# A Minibinder Against a Lachnospiraceae Nucleotidyltransferase Domain-Containing Protein

The target was a nucleotidyltransferase domain-containing protein from Lachnospiraceae.

Target sequence: MIYMELVDLMMYNGRGERMNIGVDIDEVRDWILDIIEDAGFDSTEFSYVGIRAYGSRVNGTATEDSDLDILVEYEGTAREDDIFNVLHEEKRWMNGVLLDINPIKAECSGTIEEYLHRCDDNWKEQTRRVHRGR

Starting minibinder: SLTPEQEARFRRRQARVAKEIERLLAEGKLAGMSEEDRRRMELIVRIYREAGGDPREQLRRFREEQGEELSDREMLAKVRQWFRKLRKFLSRQ

Predicted complex (target, then binder):
């Protein structure tokens, strides 16, 4: 039996029901690494650290048309903008879902955990502001 | 030559892609591809089966089909390009 690690991502259809979209995060990682390698970056320039799905499809607010936000952390001398441009040179789809890939370095955008902590803090602050402002 | 990491990624990708292409061909979902691209998709499946999934044997067989003197990295890049064409084709369906 072949085990594929499927990302159990939340997606809500037009009736608000939870659905698994079936994107394989390990396949996404391998695809990203192949793209970076084909662009000519070596391990001094780009060294993979980690990957995480996040955003609306993880926090339960996604619709059928929502992107899948992917955070990929690396180390090395390549600028985040240069990696971003390579990854976004064309649209990237998996199982009918558009991938929105955001490359980060610890010395620039932070580690995956630091980045996601800031995203969570911003969500909590915006939620409190909306409730108070009513 | 390929590093062990490159071989492992190639092995994983080719296993997934060969299975996906077999399903898509059976369902008629690649009929909109050019004949040349369909032949490439069928070649991917055939070579995966014949090589028993072995990355070096797959690349050797791909090179034989191209009729060119290609390095492992050059052939790997071509196969990756065919994968990108498949993904692009599927995104427009």

All structures and binding effects described here were model predictions, and experiments might show otherwise.

## p.Arg80His

The p.Arg80His variant had far lower predicted affinity than the starting design, which remained the parent sequence. Arg80, in binder helix 4, had rested against target Asp34 and formed salt bridges to target Asp34, Glu37 and Asp38. With histidine, no reliable binding mode emerged. A shorter, mostly neutral side chain probably could not span this acidic cluster.

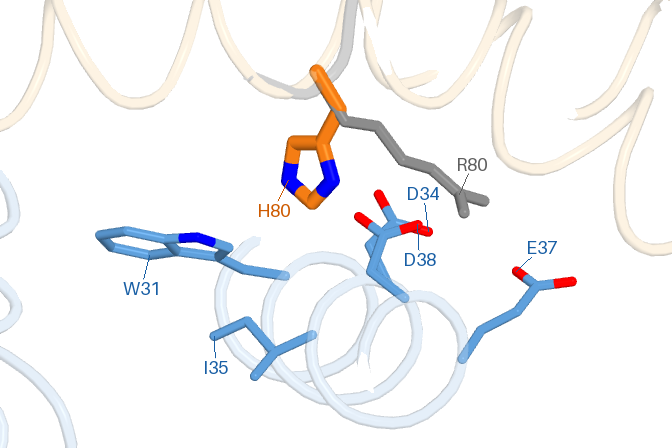
The p.Arg80His variant overlaid on the parent pose, with the old side chain gray, the new one orange, and target Trp31, Asp34, Ile35, Glu37 and Asp38 blue. Throughout, dashed lines are the polar contacts of just the one model drawn; the text goes by what most predictions agree on, which may be fewer bonds.

## p.Ser91Asp

For p.Ser91Asp, predicted affinity rose relative to the parent sequence. Ser91, near the end of binder helix 4, had lain against target Trp93. Aspartate formed a hydrogen bond to that residue, while binder Arg84 gained a salt bridge to target Glu90. A carboxylate is a good hydrogen-bond acceptor, and either new contact may have helped. The mutation was carried forward.

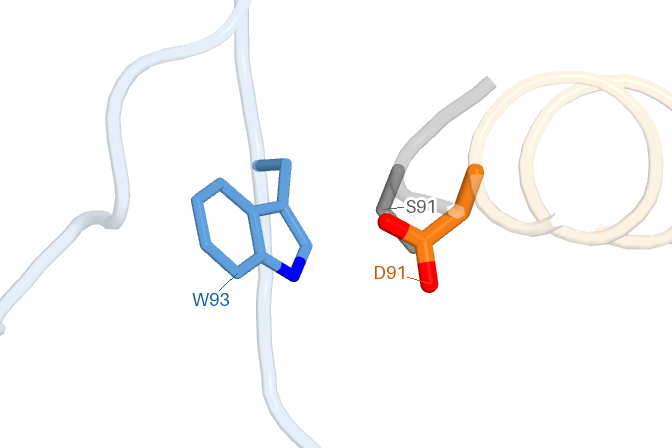
The p.Ser91Asp mutation beside target Trp93.

## p.Glu5Asn/p.Arg12Ala

Set against the parent sequence, p.Glu5Asn/p.Arg12Ala was predicted to bind far more weakly, and it was discarded. In binder helix 1, Glu5 had only grazed target Leu33, whereas Arg12 had paired with target Asp30 despite the nearby positive charge of target Arg29. The variant could not be placed with confidence. Losing the salt bridge was a plausible cause, but the two mutations were not separated.

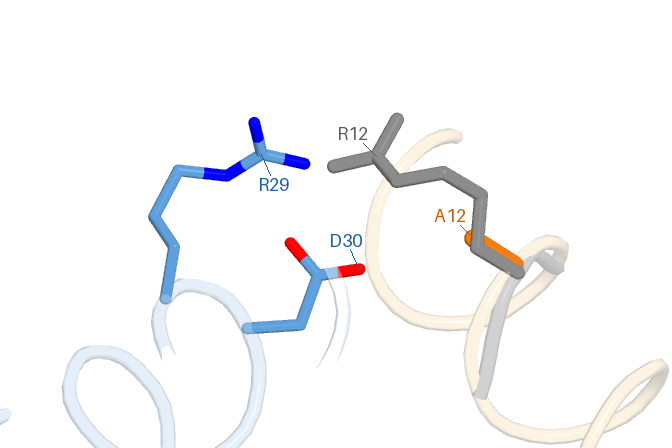
The p.Arg12Ala mutation overlaid on the parent pose, with target Arg29 and Asp30.

## p.Arg56Lys

According to the prediction, p.Arg56Lys bound about as well as the parent sequence. Neither side chain at this position in binder helix 3 made lasting contact with the target, and the charge was conserved. Binder Arg84 came near the similarly charged target Arg92 without evident cost. The mutation was not retained.

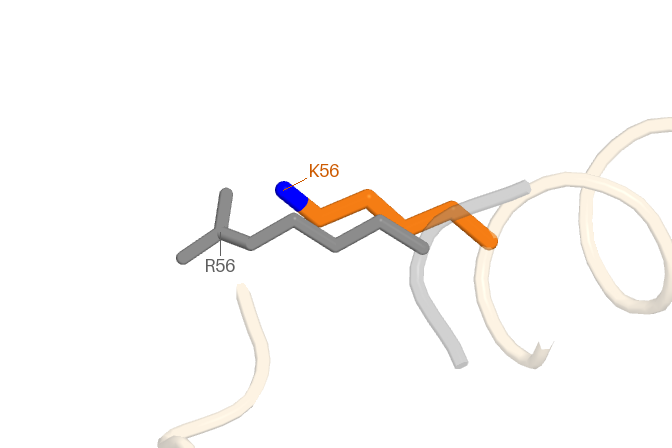
The p.Arg56Lys mutation, with no target residue close enough to draw.

## p.Arg13Ser/p.Arg80Tyr

For p.Arg13Ser/p.Arg80Tyr, the computed verdict on binding was strongly unfavorable, and the parent sequence stood. Arg13 in binder helix 1 had leaned on target Trp31 and paired with target Asp34, while binder Arg80 had engaged the acidic cluster. Two neutral replacements left no convincing pose, probably through lost charge pairing, although their individual shares were unknown.

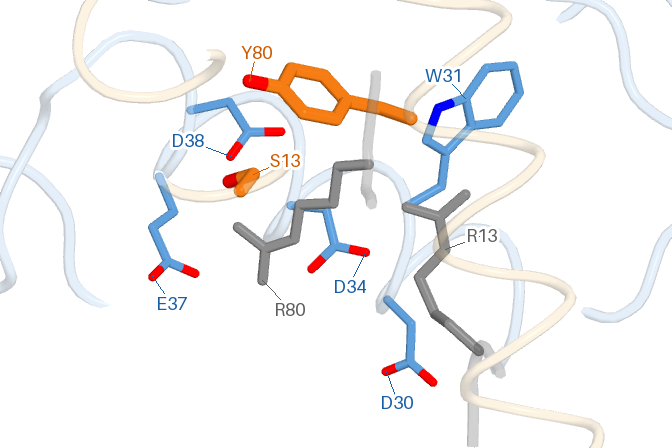
The p.Arg13Ser/p.Arg80Tyr mutations with target Asp30, Trp31, Asp34, Glu37 and Asp38.

## p.Glu5His

The p.Glu5His variant had much lower modelled affinity than the parent sequence and was dropped. Histidine in binder helix 1 gave up the glancing contact with target Leu33. Binder Arg73 lost its salt bridge to target Glu37, while binder Arg16 gained one to target Glu27. These modest changes did not readily explain so large a decline.

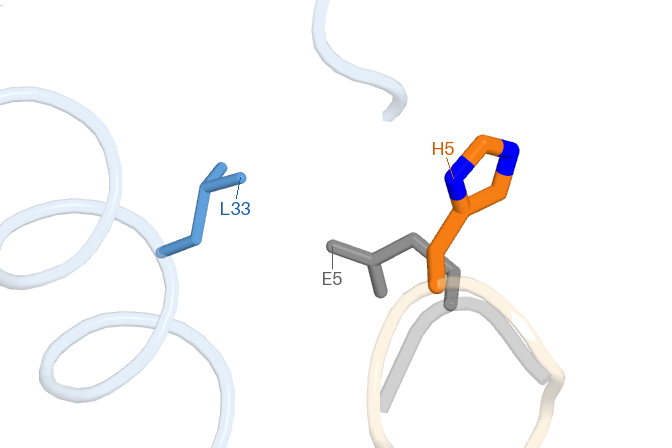
The p.Glu5His mutation beside target Leu33.

## p.Val17Ala

With p.Val17Ala, expected affinity rose above that of the parent sequence. Neither valine nor alanine at this site in binder helix 1 touched the target consistently, so the contacts offered no explanation. Alanine favors helices more than the branched valine does and may have steadied this one. The mutation joined p.Ser91Asp in the parent sequence.

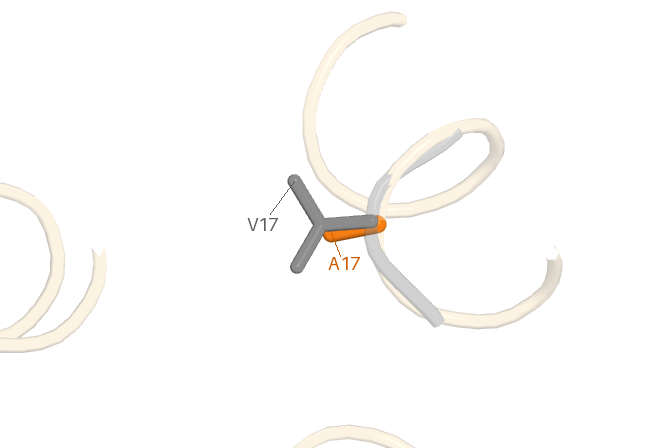
The p.Val17Ala mutation, with no target residue within drawing range.

## p.Arg87Asp

Compared with the parent sequence, p.Arg87Asp was predicted to bind more weakly, and it was set aside. Arg87 in binder helix 4 had packed against target Trp31, which the shorter aspartate scarcely reached. Arginine can lay its long side chain across an aromatic ring, and losing that contact apparently outweighed a new salt bridge between binder Arg16 and target Glu27.

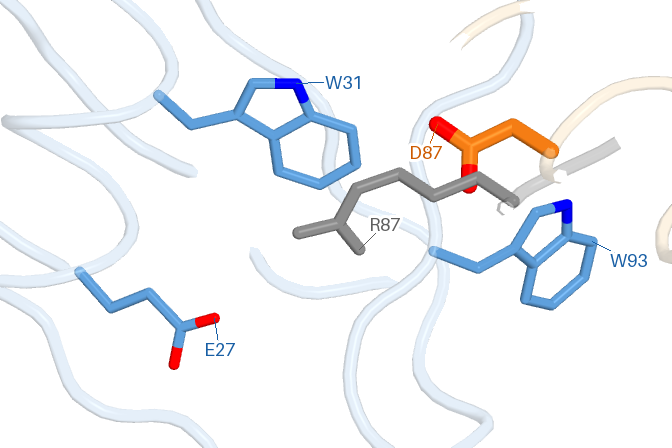
The p.Arg87Asp mutation with target Glu27, Trp31 and Trp93.

## p.Arg16Lys

In the prediction, p.Arg16Lys bound worse than the parent sequence and was not kept. Arg16 in binder helix 1 had rested on target Glu27 and bridged to target Asp30, close to target Arg29. Lysine paired with target Asp24 and Glu27 instead. Because the charge was unchanged, the decline suggested that arginine's reach and broad guanidinium group mattered here.

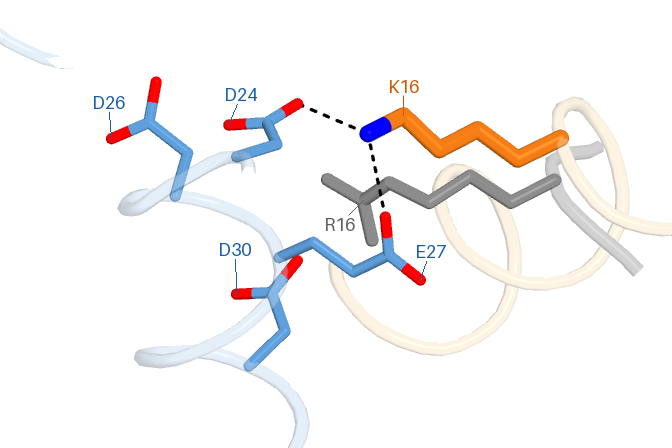
The p.Arg16Lys mutation with target Asp24, Asp26, Glu27 and Asp30.

## p.Arg56Lys Revisited

When p.Arg56Lys was made in the parent sequence that now carried Ala17, the predicted effect on binding was neutral. This position in binder helix 3 again had no persistent partner on the target, consistent with a conservative exchange away from the interface. The binder kept Arg56.

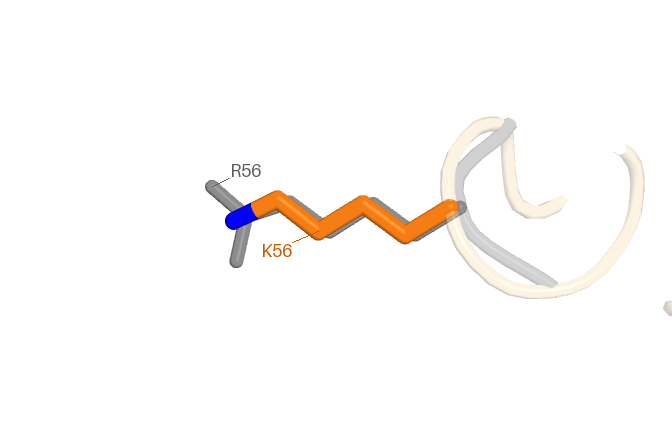
The p.Arg56Lys site, with no target residue near enough to show.

## p.Arg87Asp/p.Arg92Glu

The p.Arg87Asp/p.Arg92Glu variant had higher predicted affinity than the parent sequence, and both helix 4 mutations were carried forward. The pose shifted. Binder position 87 left target Trp31, and its aspartate packed against target Arg92 and formed a salt bridge with it. Binder Asp91 paired with the same arginine. Binder Arg16 switched its salt bridge from target Asp30 to Glu27, binder Arg84 switched from target Glu90 to Asp38, and binder Arg13 lost its bridge to target Asp34.

Binder position 92 made no steady contact before or after. Yet p.Arg87Asp alone had been unfavorable in the same parent, so p.Arg92Glu made the difference in this pairing. Reversing that charge may have let the acidic helix end approach target Arg92.

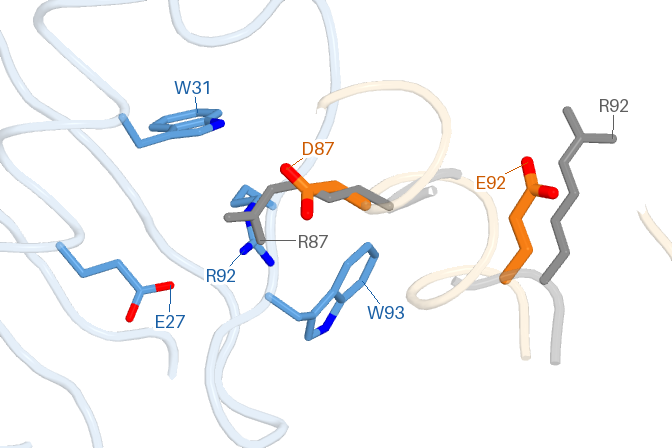
The binder's p.Arg87Asp/p.Arg92Glu mutations with target Glu27, Trp31, Arg92 and Trp93.

## p.Ala15Glu/p.Arg56Lys

For p.Ala15Glu/p.Arg56Lys, computed affinity fell far below that of the parent sequence, and the pair was discarded. Neither site, in binder helices 1 and 3, held a stable target contact before or after. Binder Arg13 and Arg16 regained bridges to target Asp34 and Asp30, respectively, but binder Asp87 and Asp91 both lost target Arg92. The earlier neutrality of p.Arg56Lys cast suspicion on p.Ala15Glu, which added negative charge near an acidic target, though it was not tested alone.

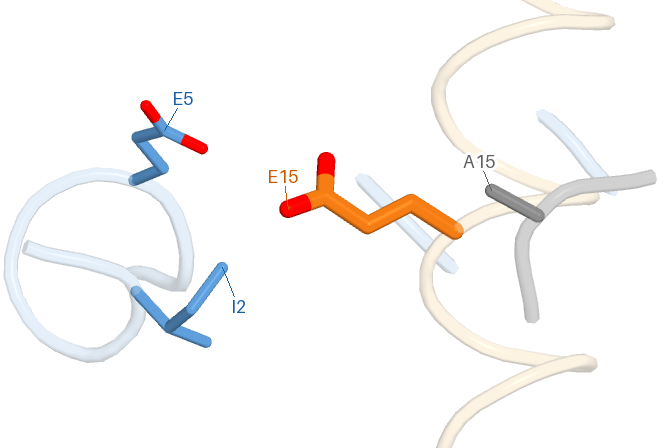
The p.Ala15Glu mutation with target Ile2 and Glu5.

## p.Glu69Asp

Relative to the parent sequence, p.Glu69Asp was expected to bind much more weakly, and it was rejected. This binder loop position had no regular target contact with either acid. Nevertheless, binder Asp87 and Asp91 let go of target Arg92, while binder Arg16 recovered its bridge to target Asp30. How a slightly shorter loop side chain produced these changes was unclear.

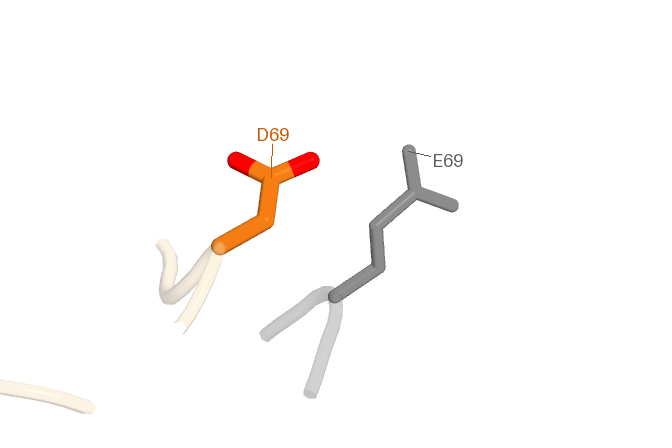
The p.Glu69Asp mutation, with no target residue close enough to appear.

## p.Ala77Leu/p.Arg84Leu

According to the prediction, p.Ala77Leu/p.Arg84Leu bound far worse than the parent sequence, and neither mutation was kept. In binder helix 4, Ala77 had brushed target Asp38 and Arg84 had formed a salt bridge with it. The variant found no dependable pose. Two hydrophobic side chains probably suited this carboxylate poorly, but the result could not be assigned to either one.

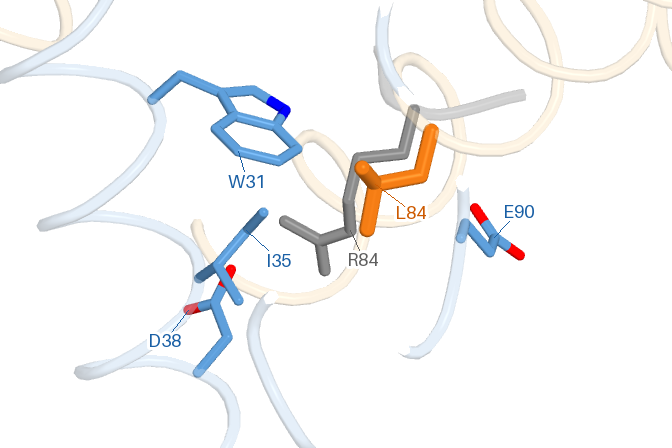
The p.Arg84Leu mutation overlaid on the parent pose, with target Trp31, Ile35, Asp38 and Glu90.

## p.Arg39Ala

The modelled effect of p.Arg39Ala on binding was strongly unfavorable, leaving the parent sequence in place. Position 39 in binder helix 2 made no sustained target contact in either form. The pose nonetheless moved, restoring binder Arg13's bridge to target Asp34 and binder Asp91's hydrogen bond to target Trp93, while both binder aspartates lost target Arg92. An indirect effect on the binder's fold or net charge was possible.

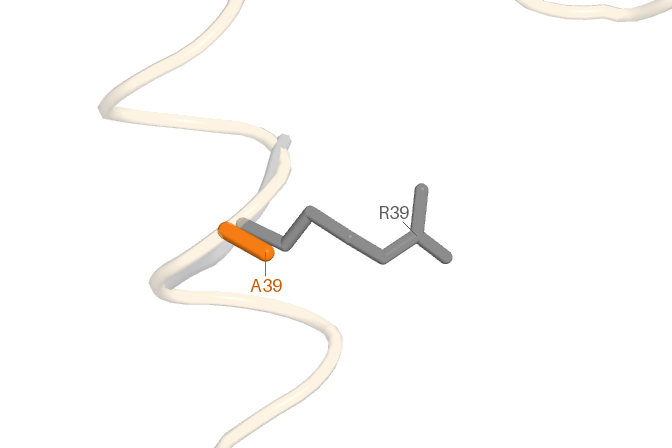
The p.Arg39Ala site, with the parent binder overlaid on the new pose and no target residue close enough to draw.

## p.Arg80Tyr

The p.Arg80Tyr variant had far lower predicted affinity than the parent sequence and was dropped. Binder Arg80 had been bridging target Asp34, Glu37 and Asp38 from helix 4, and with tyrosine no credible binding mode remained. Together with p.Arg80His, this suggested that an aromatic ring could not replace a long, positively charged side chain here.

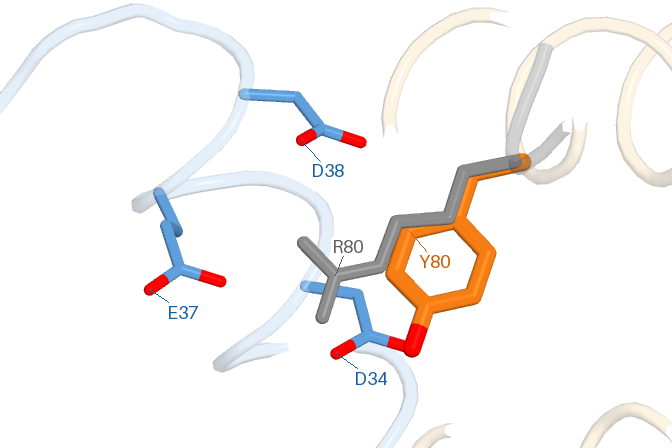
The p.Arg80Tyr variant overlaid on the parent pose, with target Asp34, Glu37 and Asp38.

## p.Arg9Tyr/p.Asp87Tyr

With p.Arg9Tyr/p.Asp87Tyr, predicted affinity fell steeply, and the parent sequence was retained. Arg9 in binder helix 1 had lain against target Asp30 and Leu33 and bridged to target Asp34 and Glu37, while binder Asp87 had held target Arg92. The variant's placement was uncertain. Removing charge pairs from two separate patches was a likely cause, though neither mutation was isolated.

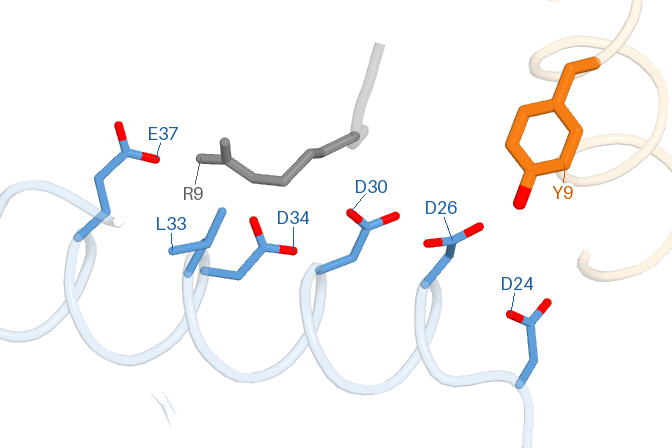
The p.Arg9Tyr mutation overlaid on the parent pose, with target residues including Asp30, Leu33, Asp34 and Glu37.

## p.Ala77Leu

On its own, p.Ala77Leu was predicted to bind far more weakly than the parent sequence, and it was discarded. Like alanine, leucine in binder helix 4 only skimmed target Asp38, but the pose shifted. Binder Arg13 regained target Asp34, while binder Asp87 and Asp91 lost target Arg92. The added bulk may have altered how the helix sat. The earlier p.Ala77Leu/p.Arg84Leu result therefore could not establish a need for binder Arg84.

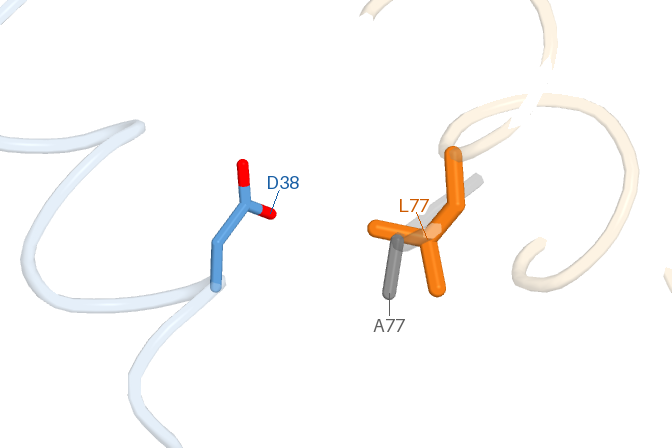
The p.Ala77Leu mutation beside target Asp38.

## p.Asp87Glu

In the prediction, p.Asp87Glu bound far worse than the parent sequence and was not adopted. Glutamate in binder helix 4 settled against target Trp31 instead of pairing with target Arg92. The pose shifted, and binder Asp91 lost that arginine too. Since only one methylene group had been added, the arrangement appeared to depend on side-chain length.

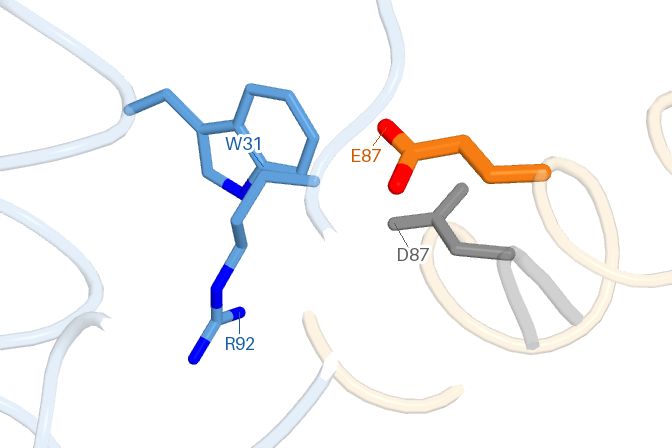
The p.Asp87Glu mutation with target Trp31 and Arg92.

## The Resulting Design: p.Val17Ala/p.Arg87Asp/p.Ser91Asp/p.Arg92Glu

The best design carried these four mutations. It was predicted to bind far better than the starting minibinder, with a confidently modelled interface.

Final sequence: SLTPEQEARFRRRQARAAKEIERLLAEGKLAGMSEEDRRRMELIVRIYREAGGDPREQLRRFREEQGEELSDREMLAKVRQWFRKLDKFLDEQ

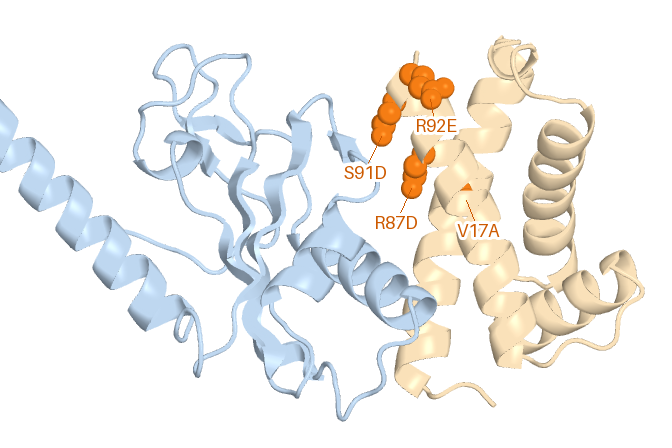
The final complex, with the target pale blue, the binder pale orange, and side chains that differ from the start as orange spheres.

## What the Predictions Favored

The predictions favored arginines on binder helices 1 and 4 facing the target's acidic helix. Binder Arg80 spanned target Asp34, Glu37 and Asp38 and tolerated neither histidine nor tyrosine. Binder Arg16, which finished paired with target Glu27, had outperformed lysine. Binder Arg9, Arg12, Arg73 and Arg84 supplied further salt bridges, and binder Gln6 formed a hydrogen bond to target Glu37, although none of these was tested singly.

At the end of binder helix 4, the preferred charge reversed. Short aspartates at positions 87 and 91 engaged target Arg92, with the latter also resting on target Trp93. Binder Asp87 helped only when accompanied by binder Glu92. Alanine was preferred to valine at binder position 17 and to leucine at 77.

The predictions disfavored removing the interface arginines, lengthening binder Asp87, and treating peripheral sites such as binder Glu5, Arg39 and Glu69 as freely changeable. Once the two salt bridges to target Arg92 had formed, every variant that lost them had much lower predicted affinity, even when it regained bridges to the acidic helix.